Designing a minibinder against probable protein ariadne-2 from Cyprinoidei

Target sequence: MSNDEKRYDGSETDIKFVKRCCDIDPYDDDPNVLRAELSCGHVTAPQTLTDYCRIQLEQGKPELICPKCKQQWSYIEVRKLAKLTPEEHQNFEENLAKNAARKMVDIKNVSILPSHLLSSHVLKVG

Starting binder: SKKFIVRIEDDKAEIEFPDATVESFYFYNDYYVAKIKHGDDIYVAFLYIDDGKLVVRLFKLEIEQ

Predicted structure:
């Protein structure tokens, strides 16, 4: 266990905490680690979920899918349960967009410019 | 400057980008990805709803030849 590994401390809101072993990584088996139940019913710790999703995104996947049951997790769920840092949050969103764009244009060498029209602009039109 | 109009109705987001064409629109559970062509430029919009607010990330797509 590293000193920098993300953990739940039980104060997190809207998380279904469980005392079961991780379903995603067999090496995530410390009985003293608090874990959470994903919407698919499978169990993870926050660093394990982060690492798994990062690898999937690095492999070009445009969606986040449970390795056990193949149900797609929602992005909001993953962001919350993985306790993504601001840097991880940005990286995940960029890779989701990049990977989806590759599916759309069928081109392997796609890059995303960091800020031409980048905006957190929220626009509601009633 | 570039603007687009997003309309939310019953968990659906409609995107209008003036002087541009939305060429693809994919739904991935709780986020959307749209390819937008404006002249010779292609953009990717990544959209999701967070706490009742629509979050939009706009990326300019650069295709290496």
């Amino acid at each position: 266990m590293s000193n920098d590994e993300k953990r739940y401390d039980g104060s997190e809101t809207d998380i279904k905490f469980v005392k079961r072993c991780c379903d995603i990584d067999p090496y995530d088996d410390d009985p003293n680690v608090l874990r959470a139940e994903l919407s698919c019913g499978h169990v993870t710790a926050p660093q394990t979920l982060t690492d798994y999703c990062r690898i999937q995104l690095e492999q070009g996947k445009p969606e986040l899918i449970c390795p056990k049951c193949k149900q797609q997790w929602s992005y909001i769920e993953v962001r919350k349960l993985a306790k993504l840092t601001p840097e991880e949050h940005q990286n995940f969103e960029e890779n989701l967009a990049k990977n989806a764009a590759r599916k759309m244009v069928d081109i392997k060498n796609v890059s995303i410019l960091p800020s031409h029209l980048l905006s957190s602009h929220v626009l509601k039109v009633g | 400057s570039k603007k687009f109009i997003v309309r939310i109705e019953d968990d659906k987001a409609e995107i209008e980008f003036p002087d541009a064409t939305v060429e693809s629109f994919y739904f991935y559970n709780d986020y959307y990805v749209a390819k937008i062509k404006h002249g010779d430029d292609i953009y990717v919009a990544f959209l999701y709803i967070d706490d009742g607010k629509l979050v939009v990330r706009l990326f300019k797509l650069e295709i290496e030849q």

All structures and binding outcomes here are computer predictions, not measurements.

1. The first round makes N29K, K37R and L61F in the binder, for a predicted gain, and becomes the running best. Leu61 lay against target Val110, whereas Phe61 reaches target Lys98, Ala101 and Ile112. Lys29 keeps the asparagine's hydrogen bond to the target's Gln72 backbone, and position 37 stays unengaged. The broad ring is the likeliest contributor, though it is not tested alone.

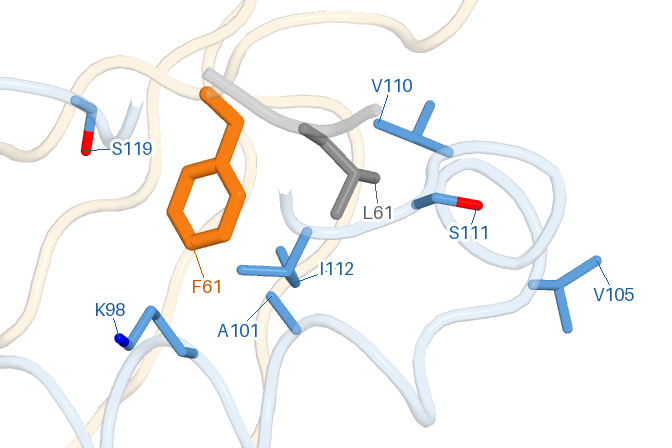
L61F near target Lys98, Ala101 and Ile112, with the old side chain gray, the new one orange and target residues blue. Dashes in these pictures mark polar contacts in a single prediction; the description keeps to bonds found in a majority of the models.

2. K29D with F59L gives a predicted loss. Asp29, in a binder loop, lacks the hydrogen bond to target Gln72. Phe59 spanned the target's helical Glu93, Glu94 and Ala97, but Leu59 reaches only Glu94 as the binder repositions. A leucine may be too small to cover this stretch.

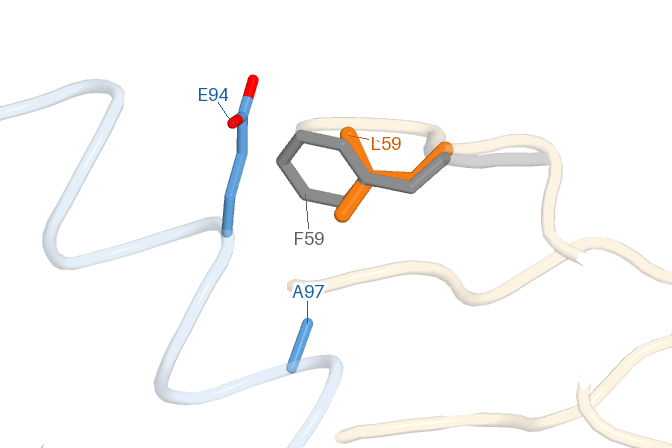
F59L beside target Glu94 and Ala97, with the old binder overlaid on the new pose.

3. Y28Q and K29H also bring a predicted loss. Tyr28 rested against target Pro62 and Ala100; Gln28 instead meets Glu63 and hydrogen-bonds to Gln72. His29 retains only target Ser74. The new polar contact apparently cannot replace both the ring's nonpolar contacts and Lys29's hydrogen bond.

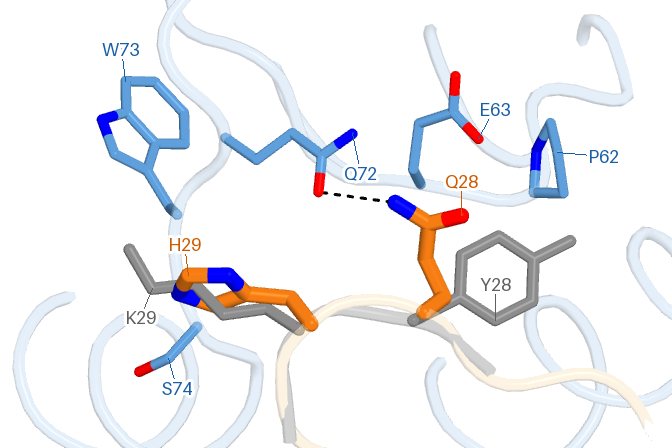
Y28Q and K29H near target Pro62, Glu63, Gln72 and Ser74, with the old binder overlaid on the new pose.

4. With Y28W and K60I, the result is a predicted loss. Trp28 leaves target Pro62 and Ala100 for Glu63 and Gln72, and binder Tyr31 loses target Tyr75. Position 60 has no lasting contact either way, so the larger ring probably fits poorly where tyrosine sat.

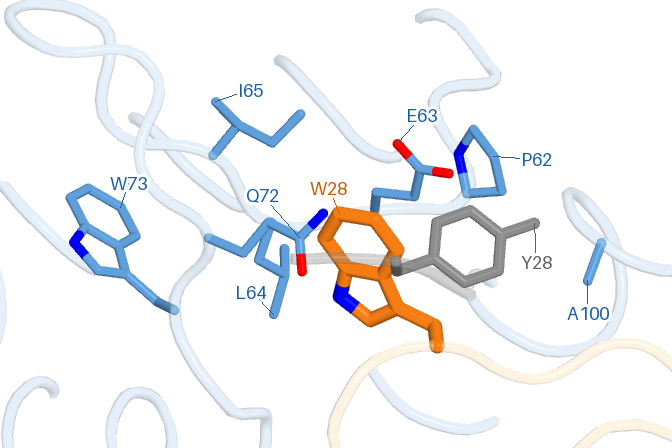
Y28W among target Pro62, Glu63, Gln72 and Ala100.

5. A predicted loss follows V33S and F46L. Both shrink side chains on the binder's strands. Ser33 only grazes target Ala100 and Met104, which valine covered, and Leu46 keeps target Glu93 but gives up Leu96 and Ala97. Binder Tyr28 and Lys29 also lose contacts, suggesting that an underfilled hydrophobic center unsettles the neighboring loop.

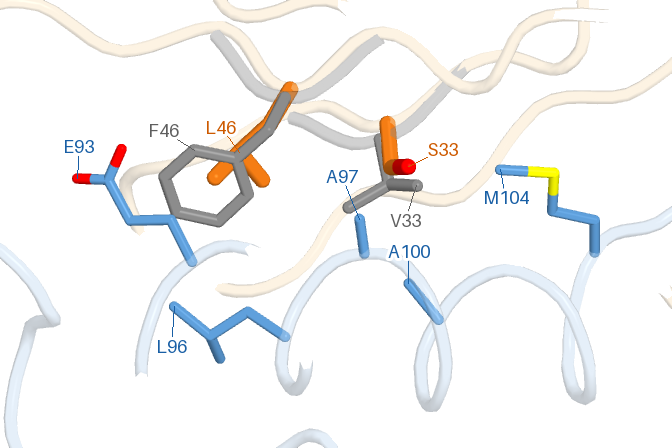
F46L and V33S facing target Leu96, Ala97, Ala100 and Met104, with the old binder overlaid on the new pose.

6. Y26M plus F46Y produces a large predicted loss. Tyr26 had touched target Met104, and Phe46 had covered Glu93, Leu96 and Ala97. The new binder cannot be placed reliably, so there are no contacts to compare and neither mutation can be singled out.

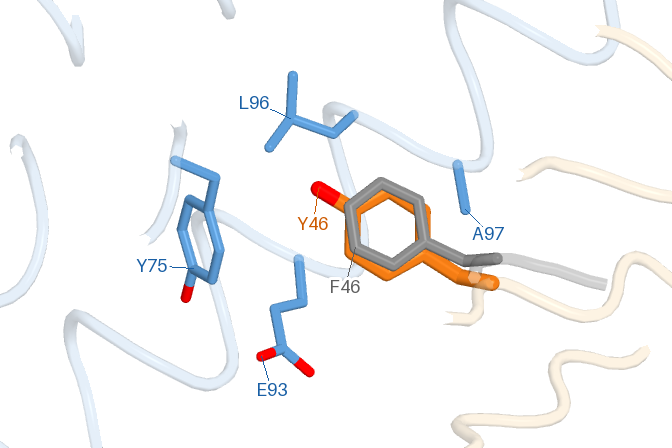
F46Y near target Tyr75, Glu93, Leu96 and Ala97.

7. E23R and K60Y leave predicted binding essentially unchanged, and neither is kept. Arg23 brushes target Ile107, while Tyr60 is as unengaged as the lysine. Binder Arg37 gains a salt bridge to target Asp106 and Phe61 trades target Ala101 for Glu94, with no net benefit.

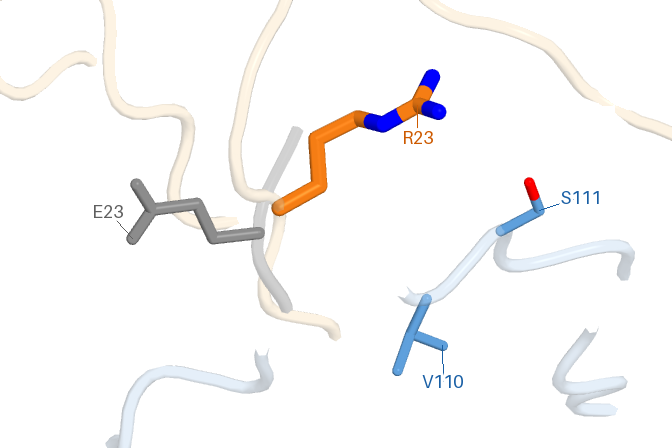
E23R near target Val110 and Ser111, with the old binder overlaid on the new pose.

8. F25I and D40K yield a predicted gain and join the running best. Neither position, one in a strand and one in a loop, holds a lasting contact with the target before or after. The binder sits differently, but the contacts do not explain the improvement.

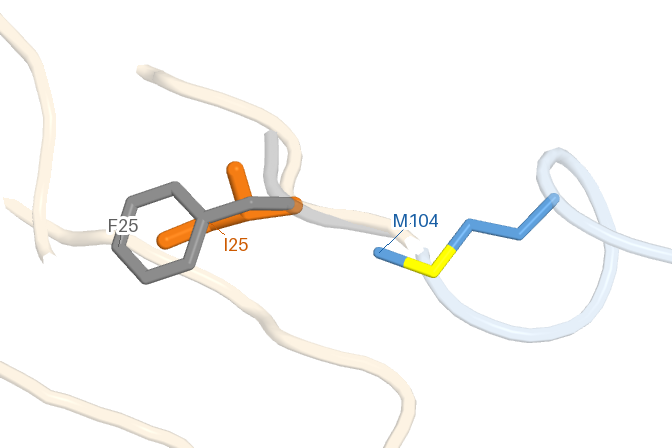
F25I near target Met104, with the old binder overlaid on the new pose.

9. Combining Y28D with Y31F causes a large predicted loss, leaving no trustworthy placement. Tyr28 had covered target Pro62, Glu63 and Ala100, while Tyr31 hydrogen-bonded to the Pro62 backbone and lay against Tyr75 and Leu96. Aspartate would put negative charge near target Glu63, and phenylalanine has no hydroxyl to donate; either could be responsible.

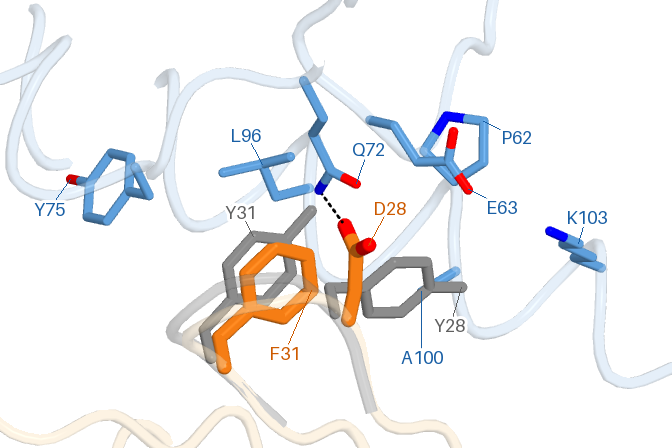
Y28D and Y31F near target Pro62, Glu63, Tyr75 and Leu96.

10. R7H, V33L and K53Q together give a large predicted loss. Val33 touched target Ala97, Ala100 and Met104; Leu33 keeps only the alanines, and binder Phe46 loses Ala97. Position 7 is unengaged, and position 53 gives up only a faint touch on target His121, which directs suspicion to the leucine.

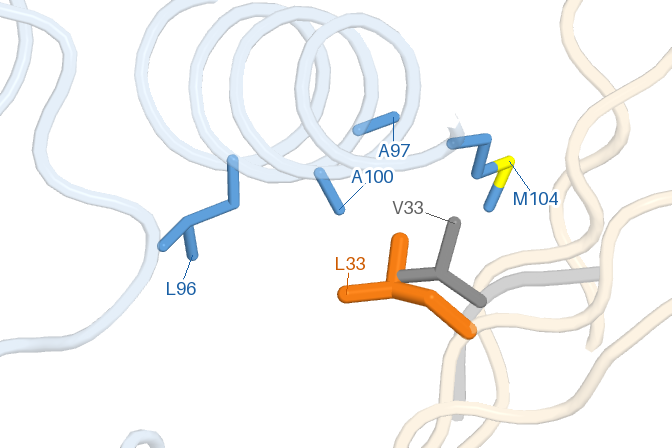
V33L facing target Ala97, Ala100 and Met104.

11. V33L returns with L54F, and the predicted loss is again large. Position 54 only skims the target's C-terminal tail with either side chain. Once more Leu33 misses target Met104 and binder Phe46 loses target Ala97. The repetition suggests that leucine's extra length disturbs a close fit against the helix.

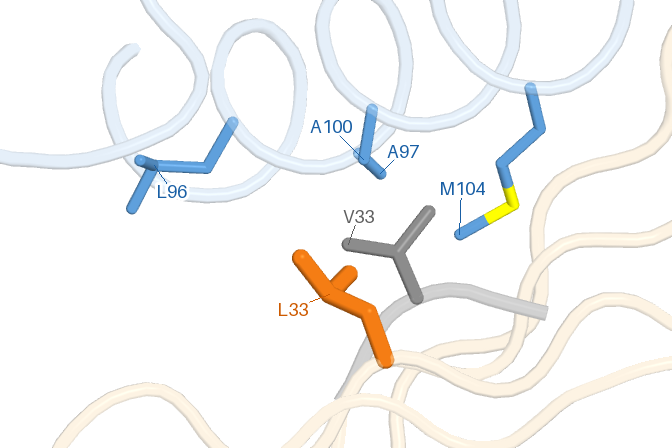
V33L beside target Leu96, Ala97, Ala100 and Met104.

12. The pair E23L and F27K makes a predicted gain and is carried forward. Neither strand position has a persistent target contact before or after, and binder Phe61 actually loses target Ala101 as the binder moves. The contacts offer no clear reason for this result.

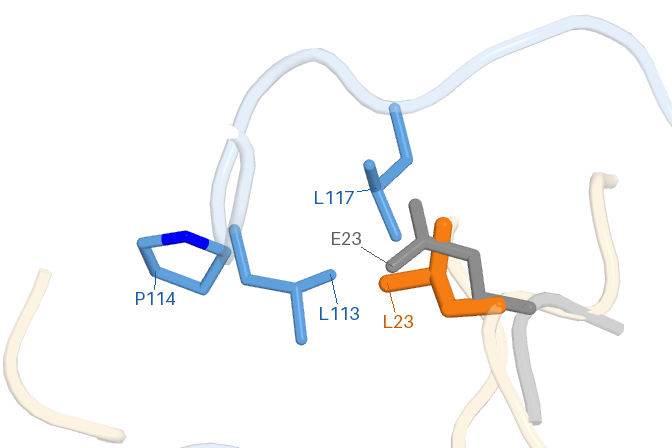
E23L near target Leu113, Pro114 and Leu117, with the old binder overlaid on the new pose.

13. H38K and V44A deliver a predicted gain, becoming the running best. Position 38 stays off the interface. Val44 touched target Ala97 and Ala101, while Ala44 touches only Ala97, and binder Phe61 now reaches target Ala101 and Arg102. The smaller side chain may make room for that ring to settle against the helix.

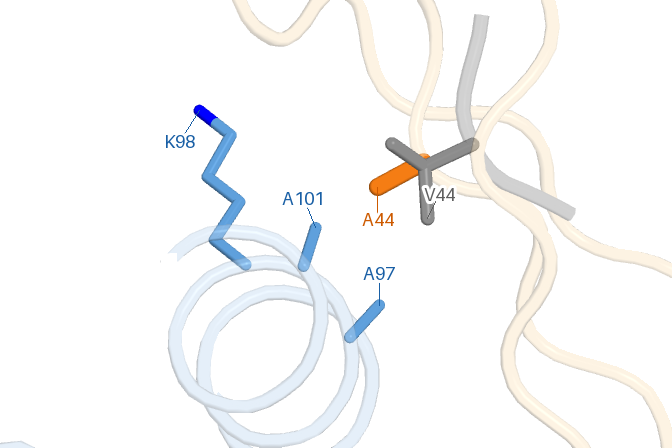
V44A facing target Ala97, Lys98 and Ala101.

14. S24G with D41I makes no appreciable predicted difference, so the running best stands. Gly24 keeps only a trace of serine's contact with target Met104, and position 41 remains unengaged. Binder Leu23 and Lys35 lose their contacts with target Asp106, suggesting that this edge of the interface is forgiving.

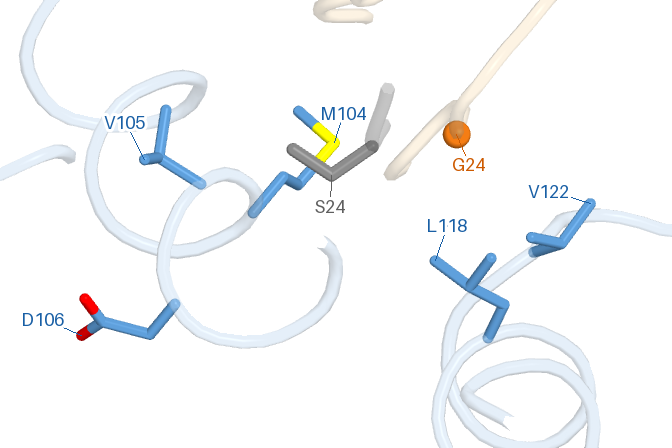
S24G near target Met104, Val105 and Asp106.

15. For S24E, Y48F and F59K, the predicted loss is large. Glu24 still touches target Met104. Lacking the hydroxyl, Phe48 keeps target Tyr75 and Ile76 but forfeits hydrogen bonds to Arg79 and Glu93. Lys59 hardly reaches target Glu94, where Phe59 also covered Glu93 and Ala97. Both losses plausibly weaken the hold around Glu93.

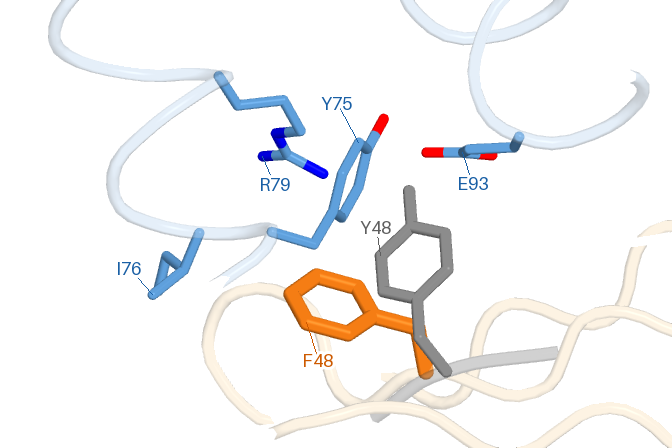
Y48F among target Tyr75, Ile76, Arg79 and Glu93.

16. S24A, Y28H and F59K likewise end in a large predicted loss. Ala24 retains target Met104. His28 hydrogen-bonds to target Glu63 but leaves Pro62 and Ala100, and Lys59 forms a salt bridge with target Glu94 but leaves Glu93 and Ala97. Pairing with these acidic residues seems a poor exchange for broad aromatic contact.

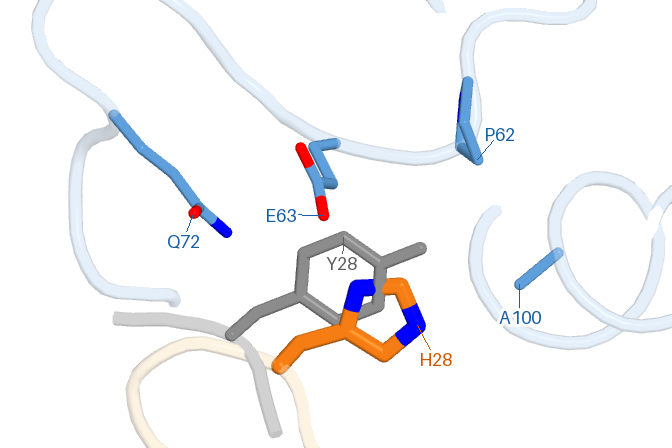
Y28H near target Pro62, Glu63 and Ala100.

17. Predicted binding holds level with S24G and K60L, which are not kept. Gly24 again loosens from target Met104, while Leu60 makes a backbone hydrogen bond to target Lys98, which the lysine only grazed. Binder Leu23 loses its backbone pairing with target Ile107, and Lys35 its salt bridge to Asp106, at no evident net cost.

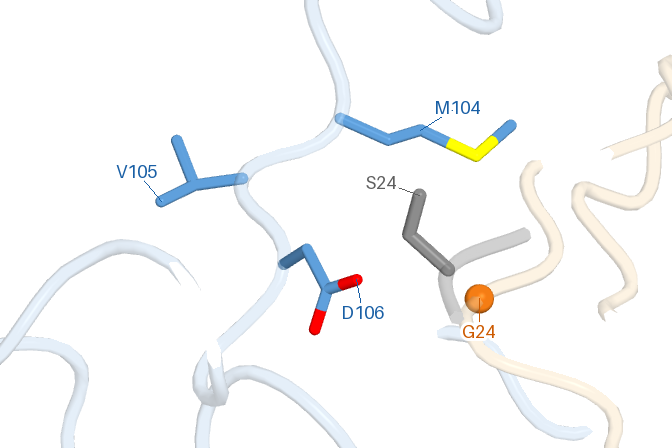
S24G beside target Met104, Val105 and Asp106.

18. D11G and Y31H result in a predicted loss. Position 11 has no lasting target contact. His31 gives up tyrosine's hydrogen bond to the target's Pro62 backbone and its contact with Leu96, and only brushes Tyr75. Histidine is probably too short and polar to bridge these residues.

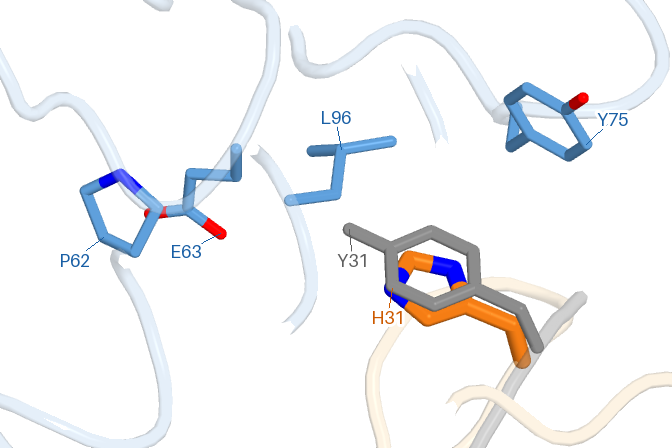
Y31H among target Pro62, Tyr75 and Leu96.

19. F46Y with I49F leads to a large predicted loss. Tyr46 touches the same target residues as Phe46 (Tyr75, Glu93, Leu96 and Ala97), and position 49 still only skims target Ile76, so the contacts do not explain it. Since round 6 also carried F46Y, one possibility is that a hydroxyl is costly in this largely hydrophobic site.

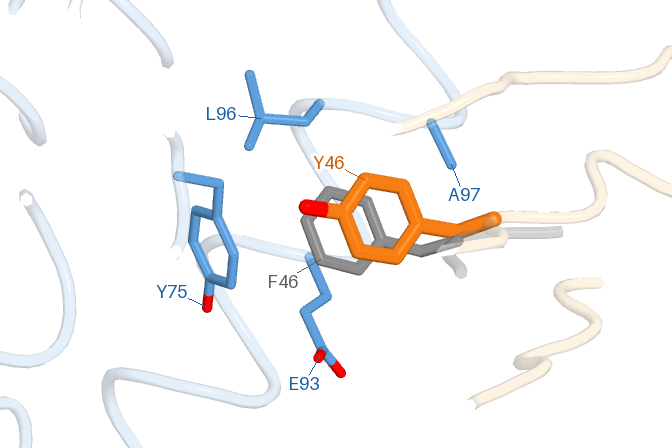
F46Y against target Tyr75, Glu93, Leu96 and Ala97.

The best design overall comes from round 13 and carries E23L, F25I, F27K, N29K, K37R, H38K, D40K, V44A and L61F. It shows a large predicted gain over the start, with a confidently modelled interface.

Final binder: SKKFIVRIEDDKAEIEFPDATVLSIYKYKDYYVAKIRKGKDIYAAFLYIDDGKLVVRLFKFEIEQ

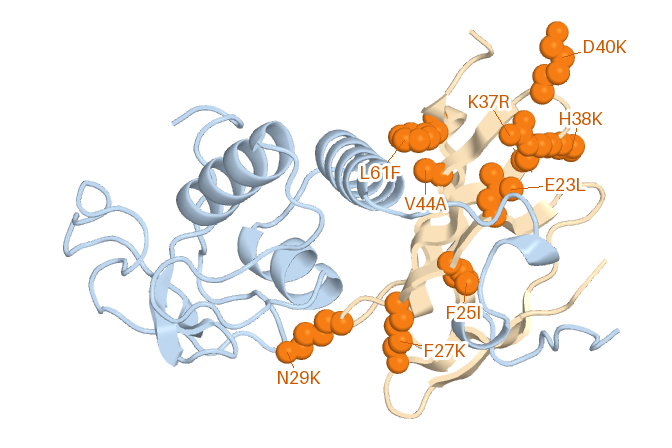
The final complex, with the target pale blue, the binder pale orange and side chains that differ from the start as orange spheres.

The predictions favor a binder whose strands lay a closely fitted nonpolar face along the target helix from Glu93 to Arg102. On the binder, that means phenylalanine at 46, 59 and 61, compact valine at 33 and a small alanine at 44. In the binder's loop, they favor Tyr28 against target Pro62 and Ala100, Tyr31 bonding to the Pro62 backbone, and Lys29 and Asp30 bonding to the target backbone at Gln72, Tyr75 and Ile76. Polar support comes from binder Tyr48, Asp50 and Arg57, which engage target Arg79 and Glu93. Binder positions 24 and 60 appear more tolerant.

The predictions disfavor replacing the binder's tyrosines at 28, 31 or 48, serine or leucine at 33, leucine or tyrosine at 46, and leucine or lysine at 59. Because every round combines mutations, these preferences are inferences, best supported where the same position suffers repeatedly.